A binder for this site on a DUF1818 domain-containing protein from Cyanophyceae faces a mixed chemical problem. Leucines and a methionine offer a greasy surface between a helix and a strand, the strand offers backbone hydrogen bonds, and glutamates surround both. Every structure and effect described here comes from computer prediction, not measurement.

The target: MTHDRAPQSSSSPVAPSRLVKEGEGWRLGWDPAAPVFQGLVGGSDWAFELTAAELADFCRLVQELATTMAEMEGLVMAEEQLTLEAASDRLGLEAEGFAHAYDLTLILHQGRGAEGHWCPGAVAELVRAVQGLQVFC

The starting nanobody: EVQLVESGGGLVQPGGSLRLSCVGSGRILSRSNIGWYRQAPGQEPEFLARITVTGLKVYADSVKGRFTISRDLAKSTVYLQMDYLKPEDTAVYYCNAQKPWSTDQAWGQGTQVTVSS

Predicted starting complex, target first:
């Protein structure tokens, strides 16, 4: 039986205001407390805030895109360069390169006019990070 | 057994356009990823474009911007719009259907495209 409540320091009084995953050349964030822009995507020197709906579209489309590129690896020669287009009402994605190593470009629609780009090394890690964020669903 | 039929090939001058059609029976087009390939004599088949069951489109960079894949499920047809055609586009063009997670593929018979001045 413990006589002392000394470990009161273990109780966090505030839920994290932002959850950010990051690596070389990419960032991916979720902030459920934000009033409008609950999502974040970015690279080394850029970031866009996203609405929850935009982040959901981004995560879904990135996963579909990555699955499709993985399937193409068995269907094309290793040196074949490909372009993949994916879109929703809110945003578009374009991947370009090899099935196993491609860049990714994000274009926000509906008057936002923003465009972001990830190099192939960042894309592989970003895809894994997106897969780990399924808690948004 | 073949369930895909290509059409729309023919002779066209450089700079011209053609639209190829791939008509599928049953639900093959709504349940399969559909691709276009071409093959010139003595060459390996070349991937051109693919539309997935969920509607994502993939292009070989060599034809991106000139070729556009699309699908009309009501007509059970996948199209390949080819613009700004060049003599090096001369080949037999094939459509292909492959169900997700399957190695089984269905091929059409091919349609000849000839680009000549």
């Amino acid at each position: 039986m413990t006589h002392d409540r000394a470990p009161q320091s273990s109780s966090s009084p505030v839920a994290p205001s932002r959850l950010v995953k990051e690596g070389e050349g990419w960032r991916l964030g979720w902030d459920p407390a934000a009033p409008v822009f609950q999502g974040l995507v970015g690279g080394s020197d850029w970031a866009f805030e996203l609405t929850a709906a935009e982040l959901a579209d981004f995560c879904r489309l990135v996963q579909e895109l990555a699955t499709t590129m993985a399937e193409m690896e068995g269907l094309v020669m290793a040196e074949e360069q490909l372009t993949l287009e994916a879109a929703s009402d809110r945003l578009g994605l374009e991947a370009e390169g090899f099935a196993h190593a491609y860049d990714l470009t994000l274009i926000l629609h509906q008057g936002r006019g923003a465009e972001g780009h990830w190099c192939p090394g960042a894309v592989a890690e970003l895809v894994r990070a997106v897969q780990g964020l399924q808690v948004f669903c | 057994e073949v369930q895909l039929v290509e059409s729309g090939g023919g002779l066209v001058q450089p700079g011209g356009s053609l639209r190829l059609s791939c008509v599928g029976s049953g639900r093959i087009l709504s349940r399969s990823n559909i691709g276009w390939y071409r093959q010139a004599p003595g060459q390996e088949p070349e991937f051109l474009a693919r539309i997935t069951v969920t509607g994502l489109k993939v292009y070989a960079d060599s034809v991106k911007g000139r070729f556009t894949i699309s699908r009309d499920l009501a007509k059970s047809t996948v199209y390949l719009q080819m613009d700004y055609l060049k003599p090096e586009d001369t080949a037999v063009y094939y459509c292909n259907a492959q169900k997700p997670w399957s190695t089984d593929q269905a091929w059409g018979q091919g349609t000849q495209v000839t680009v000549s001045s």

Numbering is sequential along each chain, with no antibody scheme. The binder's CDR2 residues Lys57 and Tyr59 pair with the target backbone at Glu85 and Thr83, while its Phe47, Arg50, Leu56 and Val58 cover the hydrophobic patch. Each candidate changes the incumbent, the best design so far.

## Candidate 1

Does R50P help or hurt? It is predicted to hurt badly. The binder's Arg50, in CDR2, lies against target Met72 and Leu75, and with proline no reliable pose emerges. Proline lacks both arginine's reach and a backbone NH, and either loss could matter.

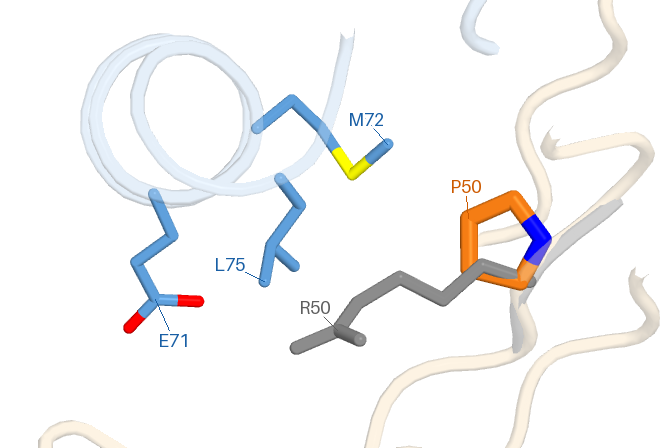
R50P overlaid on the incumbent's pose near target Glu71, Met72 and Leu75, with the old side chain gray, the new orange and target residues blue. These views use one predicted model apiece and draw its polar contacts as dashes; the text counts only contacts that most of the models share.

## Candidate 2

Is T54R/L56P/Y59V worse at binding than the incumbent? No, the predictions are comparable, but the binder docks differently. Its Leu56 originally covers target Glu64, Leu65, Leu84 and Ala86, whereas Pro56 meets Phe37. Binder Val59 has no steady contact. Binder position 54, which only grazed target Glu64, now packs on Phe48 and Leu108 and forms a salt bridge with target Glu54. The tie says little about the original site, and the incumbent stays.

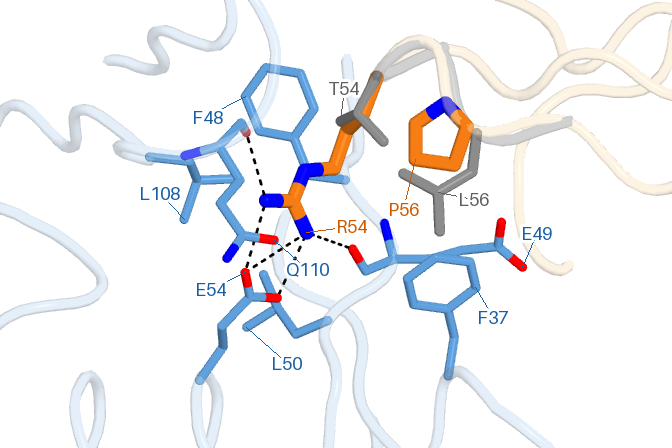
T54R and L56P, with the old binder overlaid on the new pose, near target Phe37, Phe48, Glu54 and Leu108.

## Candidate 3

With V58T, does the binder become less sticky? Yes, far less in the prediction, with no dependable pose. Binder Val58 sits among target Met72, Leu82 and Leu84. Threonine has nearly the same shape but replaces a methyl with a hydroxyl, which is probably costly to bury there.

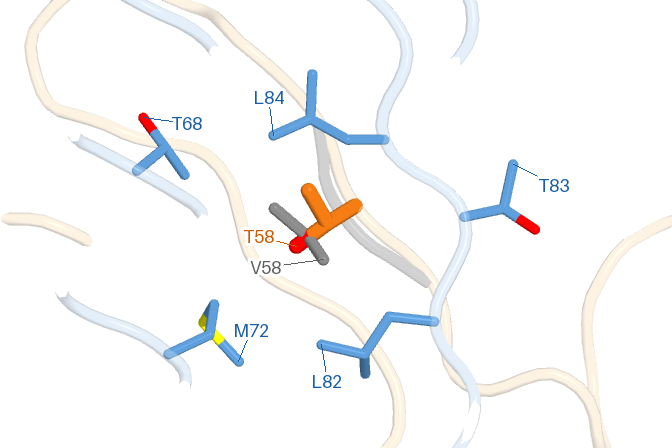
V58T overlaid on the incumbent's pose near target Met72, Leu82 and Leu84.

## Candidate 4

Does T52S/L56F/K57R outperform the incumbent? No, it is predicted to fall far short, and its placement is uncertain. In the incumbent's CDR2, Thr52 skims target Thr68, Leu56 fills a hydrophobic spot and Lys57 pairs with the strand. Phenylalanine may crowd that spot, but the three effects cannot be separated.

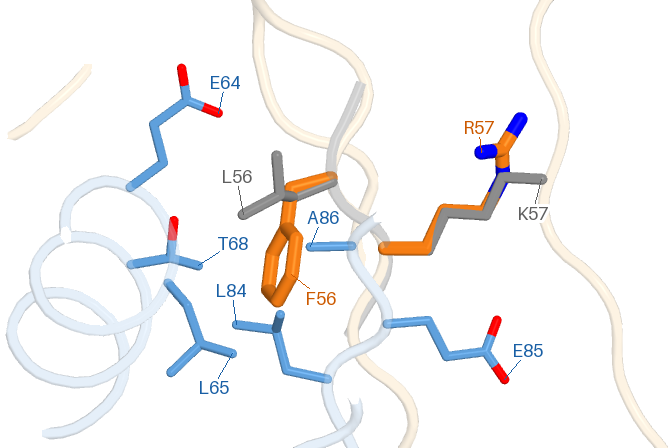
L56F and K57R overlaid on the incumbent's pose near target Leu65, Leu84, Glu85 and Ala86.

## Candidate 5

Does K57A tend to improve or spoil binding? It is predicted to spoil it severely, leaving no trustworthy pose. Binder Lys57 bonds to target Glu85 through its backbone, as alanine also could, so the contacts do not explain the loss. Lysine's charge may suit these acidic surroundings.

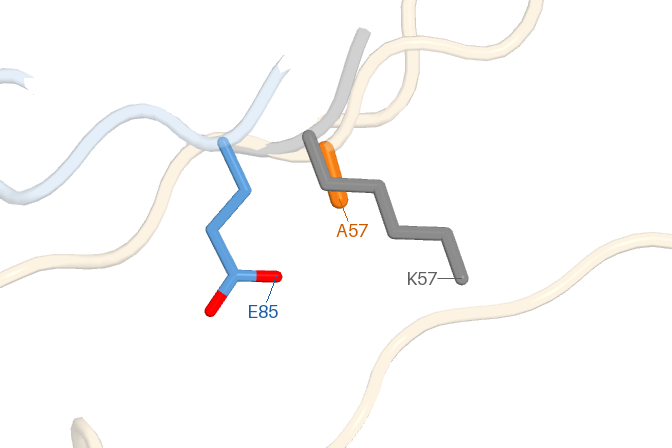
K57A overlaid on the incumbent's pose beside target Glu85.

## Candidate 6

Does Y59Q help or hurt? It hurts predicted binding, and the pose becomes uncertain. Binder Tyr59 pairs with the backbone of target Thr83 and rests against Glu85. Flexible glutamine may support this strand pairing less well.

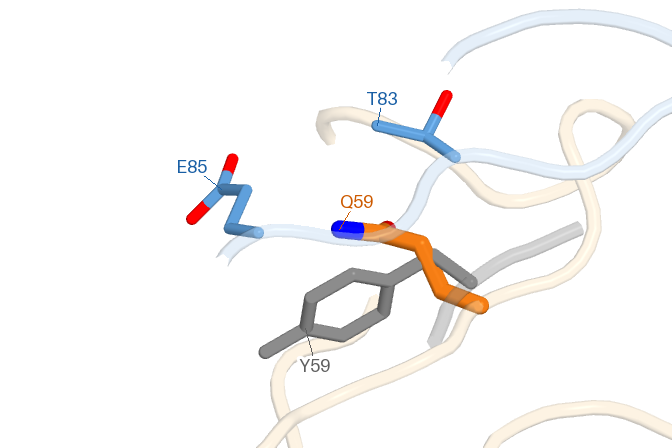
Y59Q beside target Thr83 and Glu85.

## Candidate 7

Is V58I worse at binding than the incumbent? Yes, it is predicted to be worse, with no settled pose. Isoleucine keeps binder position 58 hydrophobic but adds a carbon, suggesting little spare room among target Met72, Leu82 and Leu84.

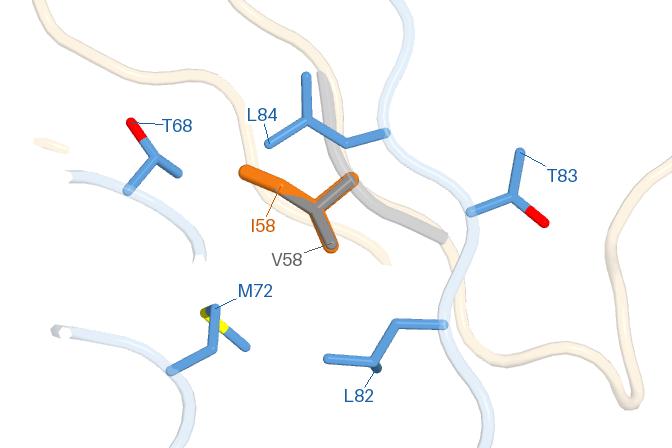
V58I near target Met72, Leu82 and Leu84.

## Candidate 8

With Y59W, does the binder become less sticky? No, it is predicted to be stickier and becomes the incumbent. Binder Trp59 keeps tyrosine's contacts with target Thr83 and Glu85. Elsewhere, binder Arg50 gains a salt bridge to target Glu71 and Asp61 packs on target Leu82, while Val58 loses target Met72. The benefit may come from a small resettling of the interface.

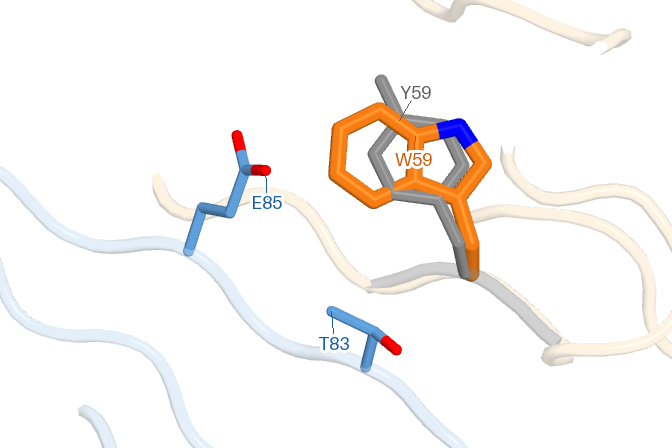
Y59W beside target Thr83 and Glu85.

## Candidate 9

Does L56G/V58I outperform the incumbent? No, predicted binding is far poorer, and no reliable pose is found. Glycine removes the binder side chain covering target Leu65, Leu84 and Ala86, while isoleucine repeats a change that was unfavorable alone. Both plausibly contribute.

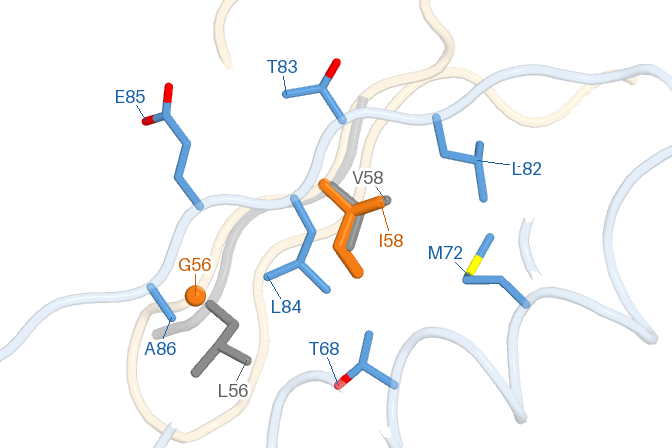
L56G and V58I near target Leu82, Leu84 and Ala86.

## Candidate 10

Does R50Y/W59L improve or spoil binding? It spoils predicted binding badly, leaving the docking unresolved. Tyrosine at binder position 50 cannot form arginine's salt bridge with target Glu71, and leucine at 59 removes the ring lying on target Glu85. Neither can be blamed alone.

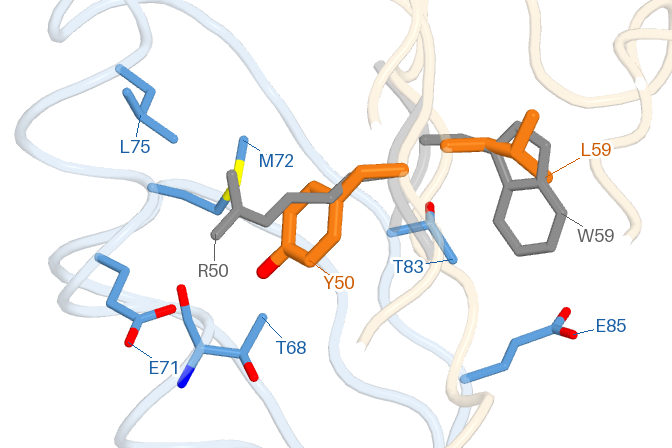
R50Y and W59L overlaid on the incumbent's pose near target Glu71, Met72, Leu75, Thr83 and Glu85.

## Candidate 11

Does V58T help or hurt now that the binder carries Trp59? It again hurts greatly in the prediction, with no dependable pose. Binder Val58 now touches just target Leu82 and Leu84, yet a hydroxyl still seems unwelcome between them.

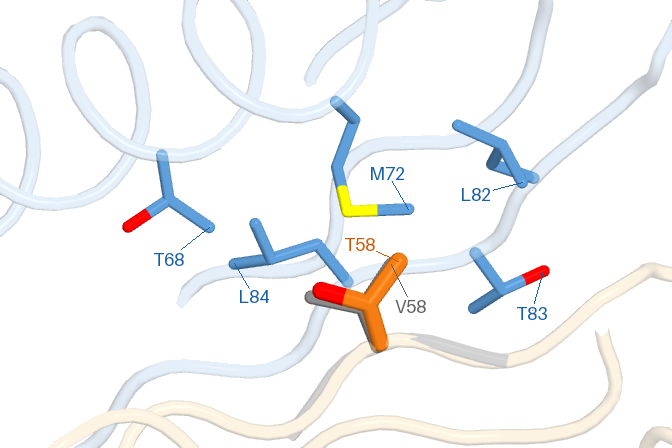
V58T near target Met72, Leu82 and Leu84.

## Candidate 12

Is T54K worse at binding than the incumbent? No, it is predicted to be better and is carried forward. Binder Thr54, in CDR2, by now hydrogen-bonds to target Glu64. Lysine keeps the packing there and forms a salt bridge, a plausible gain in this setting, although binder Arg50 loses its bridge to target Glu71.

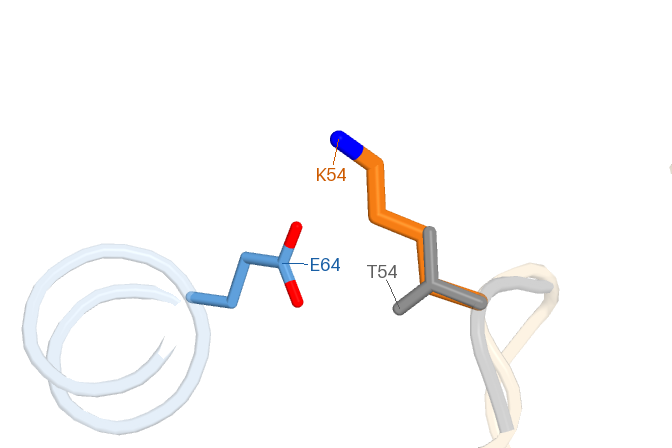
T54K beside target Glu64.

## Candidate 13

With K54N, does the binder become less sticky? Yes, by prediction it does, so lysine stays. Binder Asn54 still packs on target Glu64 but cannot form the salt bridge. That may explain this comparison without making positive charge a general requirement.

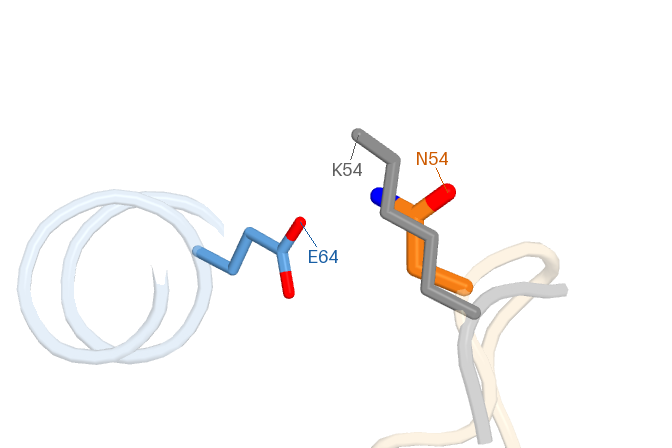
K54N beside target Glu64.

## Candidate 14

Does Q98W outperform the incumbent? No, it is predicted to underperform. Binder Gln98, in CDR3, only brushes target Leu75, whereas tryptophan packs against it. That looks like a chemical match, so the contacts do not account for the result.

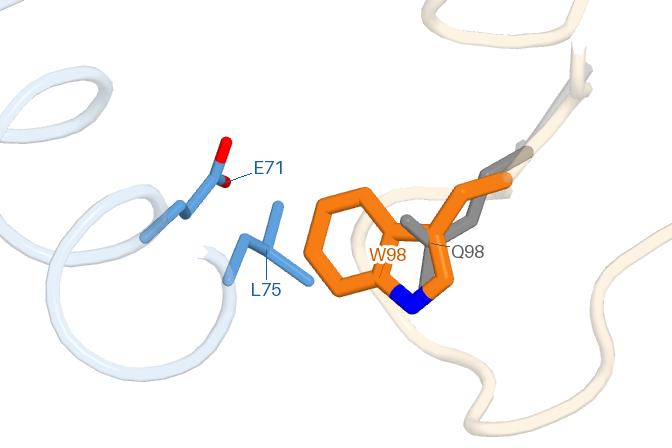
Q98W near target Glu71 and Leu75.

## Candidate 15

Does R50K/W59Y improve or spoil binding? It improves predicted binding, and both changes are kept. Binder Lys50 retains target Met72 but releases Leu75. Binder Tyr59 keeps the backbone bond to target Thr83 without packing on Glu85. These lost contacts do not explain the gain, and neither change can claim it alone.

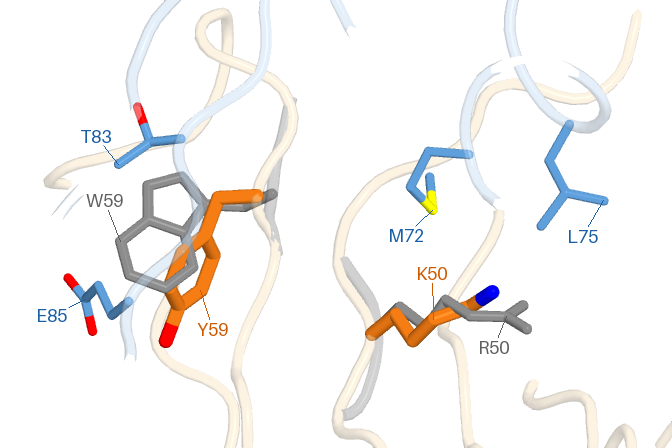
R50K and W59Y near target Met72, Leu75, Thr83 and Glu85.

## Candidate 16

Does W101G help or hurt? It is predicted to help and joins the incumbent. Binder Trp101, in CDR3, packs on target Thr67, while glycine merely grazes Glu71. Removing the bulky ring may let the loop settle more comfortably beside the helix.

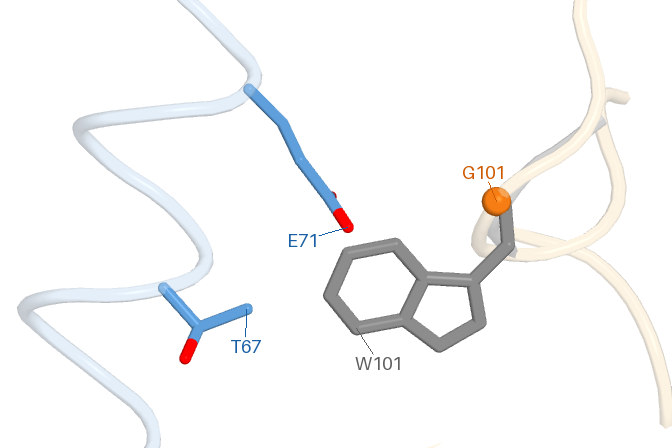
W101G near target Thr67 and Glu71.

## Candidate 17

Is N33P worse at binding than the incumbent? Yes, it is predicted to be far worse. Binder Asn33, in CDR1, scarcely reaches target Glu71, and proline has no steady contact. So small a loss hardly explains the drop, and proline may instead distort the binder's backbone.

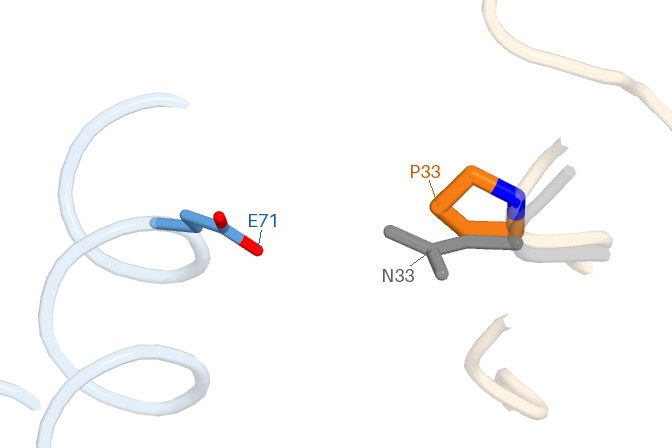
N33P near target Glu71.

## Candidate 18

With K50R/K54D/Y59T, does the binder become less sticky? No, it is predicted to be stickier, and all three changes are kept. Binder Arg50 trades lysine's contact with target Met72 for Leu75 and a salt bridge to Glu71. Binder Thr59, a good strand former, preserves the backbone bond to target Thr83, and binder Lys64 gains a hydrogen bond to that residue.

Binder Lys54 was by now only packing on target Glu64. Asp54 packs there too, despite the like charges. The other gains may outweigh that repulsion, but no single change is isolated.

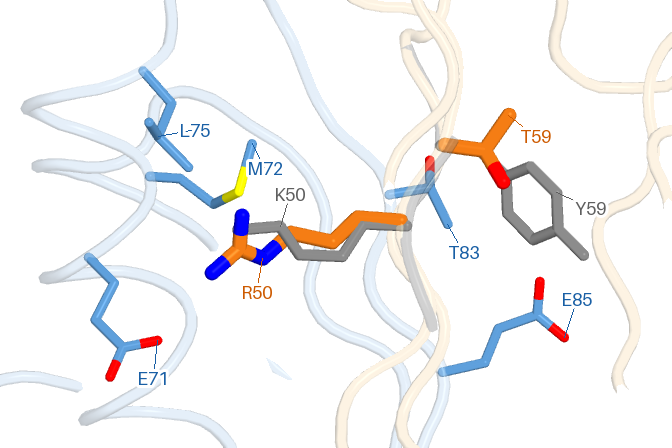
K50R and Y59T near target Glu71, Met72, Leu75, Thr83 and Glu85.

## The resulting design

Candidate 18 is the best overall. It has a confidently modelled interface and far better predicted binding than the start, from which it differs by T54D/Y59T/W101G.

Its sequence: EVQLVESGGGLVQPGGSLRLSCVGSGRILSRSNIGWYRQAPGQEPEFLARITVDGLKVTADSVKGRFTISRDLAKSTVYLQMDYLKPEDTAVYYCNAQKPGSTDQAWGQGTQVTVSS

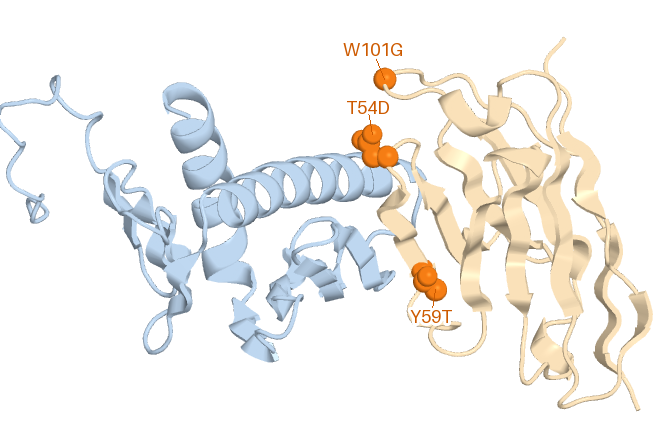
The final complex, with the target pale blue, the binder pale orange and side chains that differ from the start as orange spheres.

## What this target wants

The predictions favor a closely fitted hydrophobic core, with binder Phe47, Leu56 and Val58 covering target Leu65, Met72, Val76, Leu82, Leu84 and Ala86. Position 58 prefers valine to both a polar look-alike and a larger hydrophobe.

Beside that core, they favor backbone pairing from binder Lys57, position 59 and Asp61 to target Glu85, Thr83 and Gln81. Position 59 accommodates tyrosine, tryptophan or, in combination, threonine. At the acidic rim, they favor a long basic side chain at binder position 50 and retain binder Lys64, which bridges to target Glu94 and Glu96. Position 54 has no simple charge rule, since lysine beats threonine and asparagine, yet the best design carries aspartate.

The changes to avoid, on these predictions, are proline at binder positions 33 or 50, alanine at 57, glutamine at 59, and tryptophan at CDR3 positions 98 or 101, where more contact does not bring better modelled binding.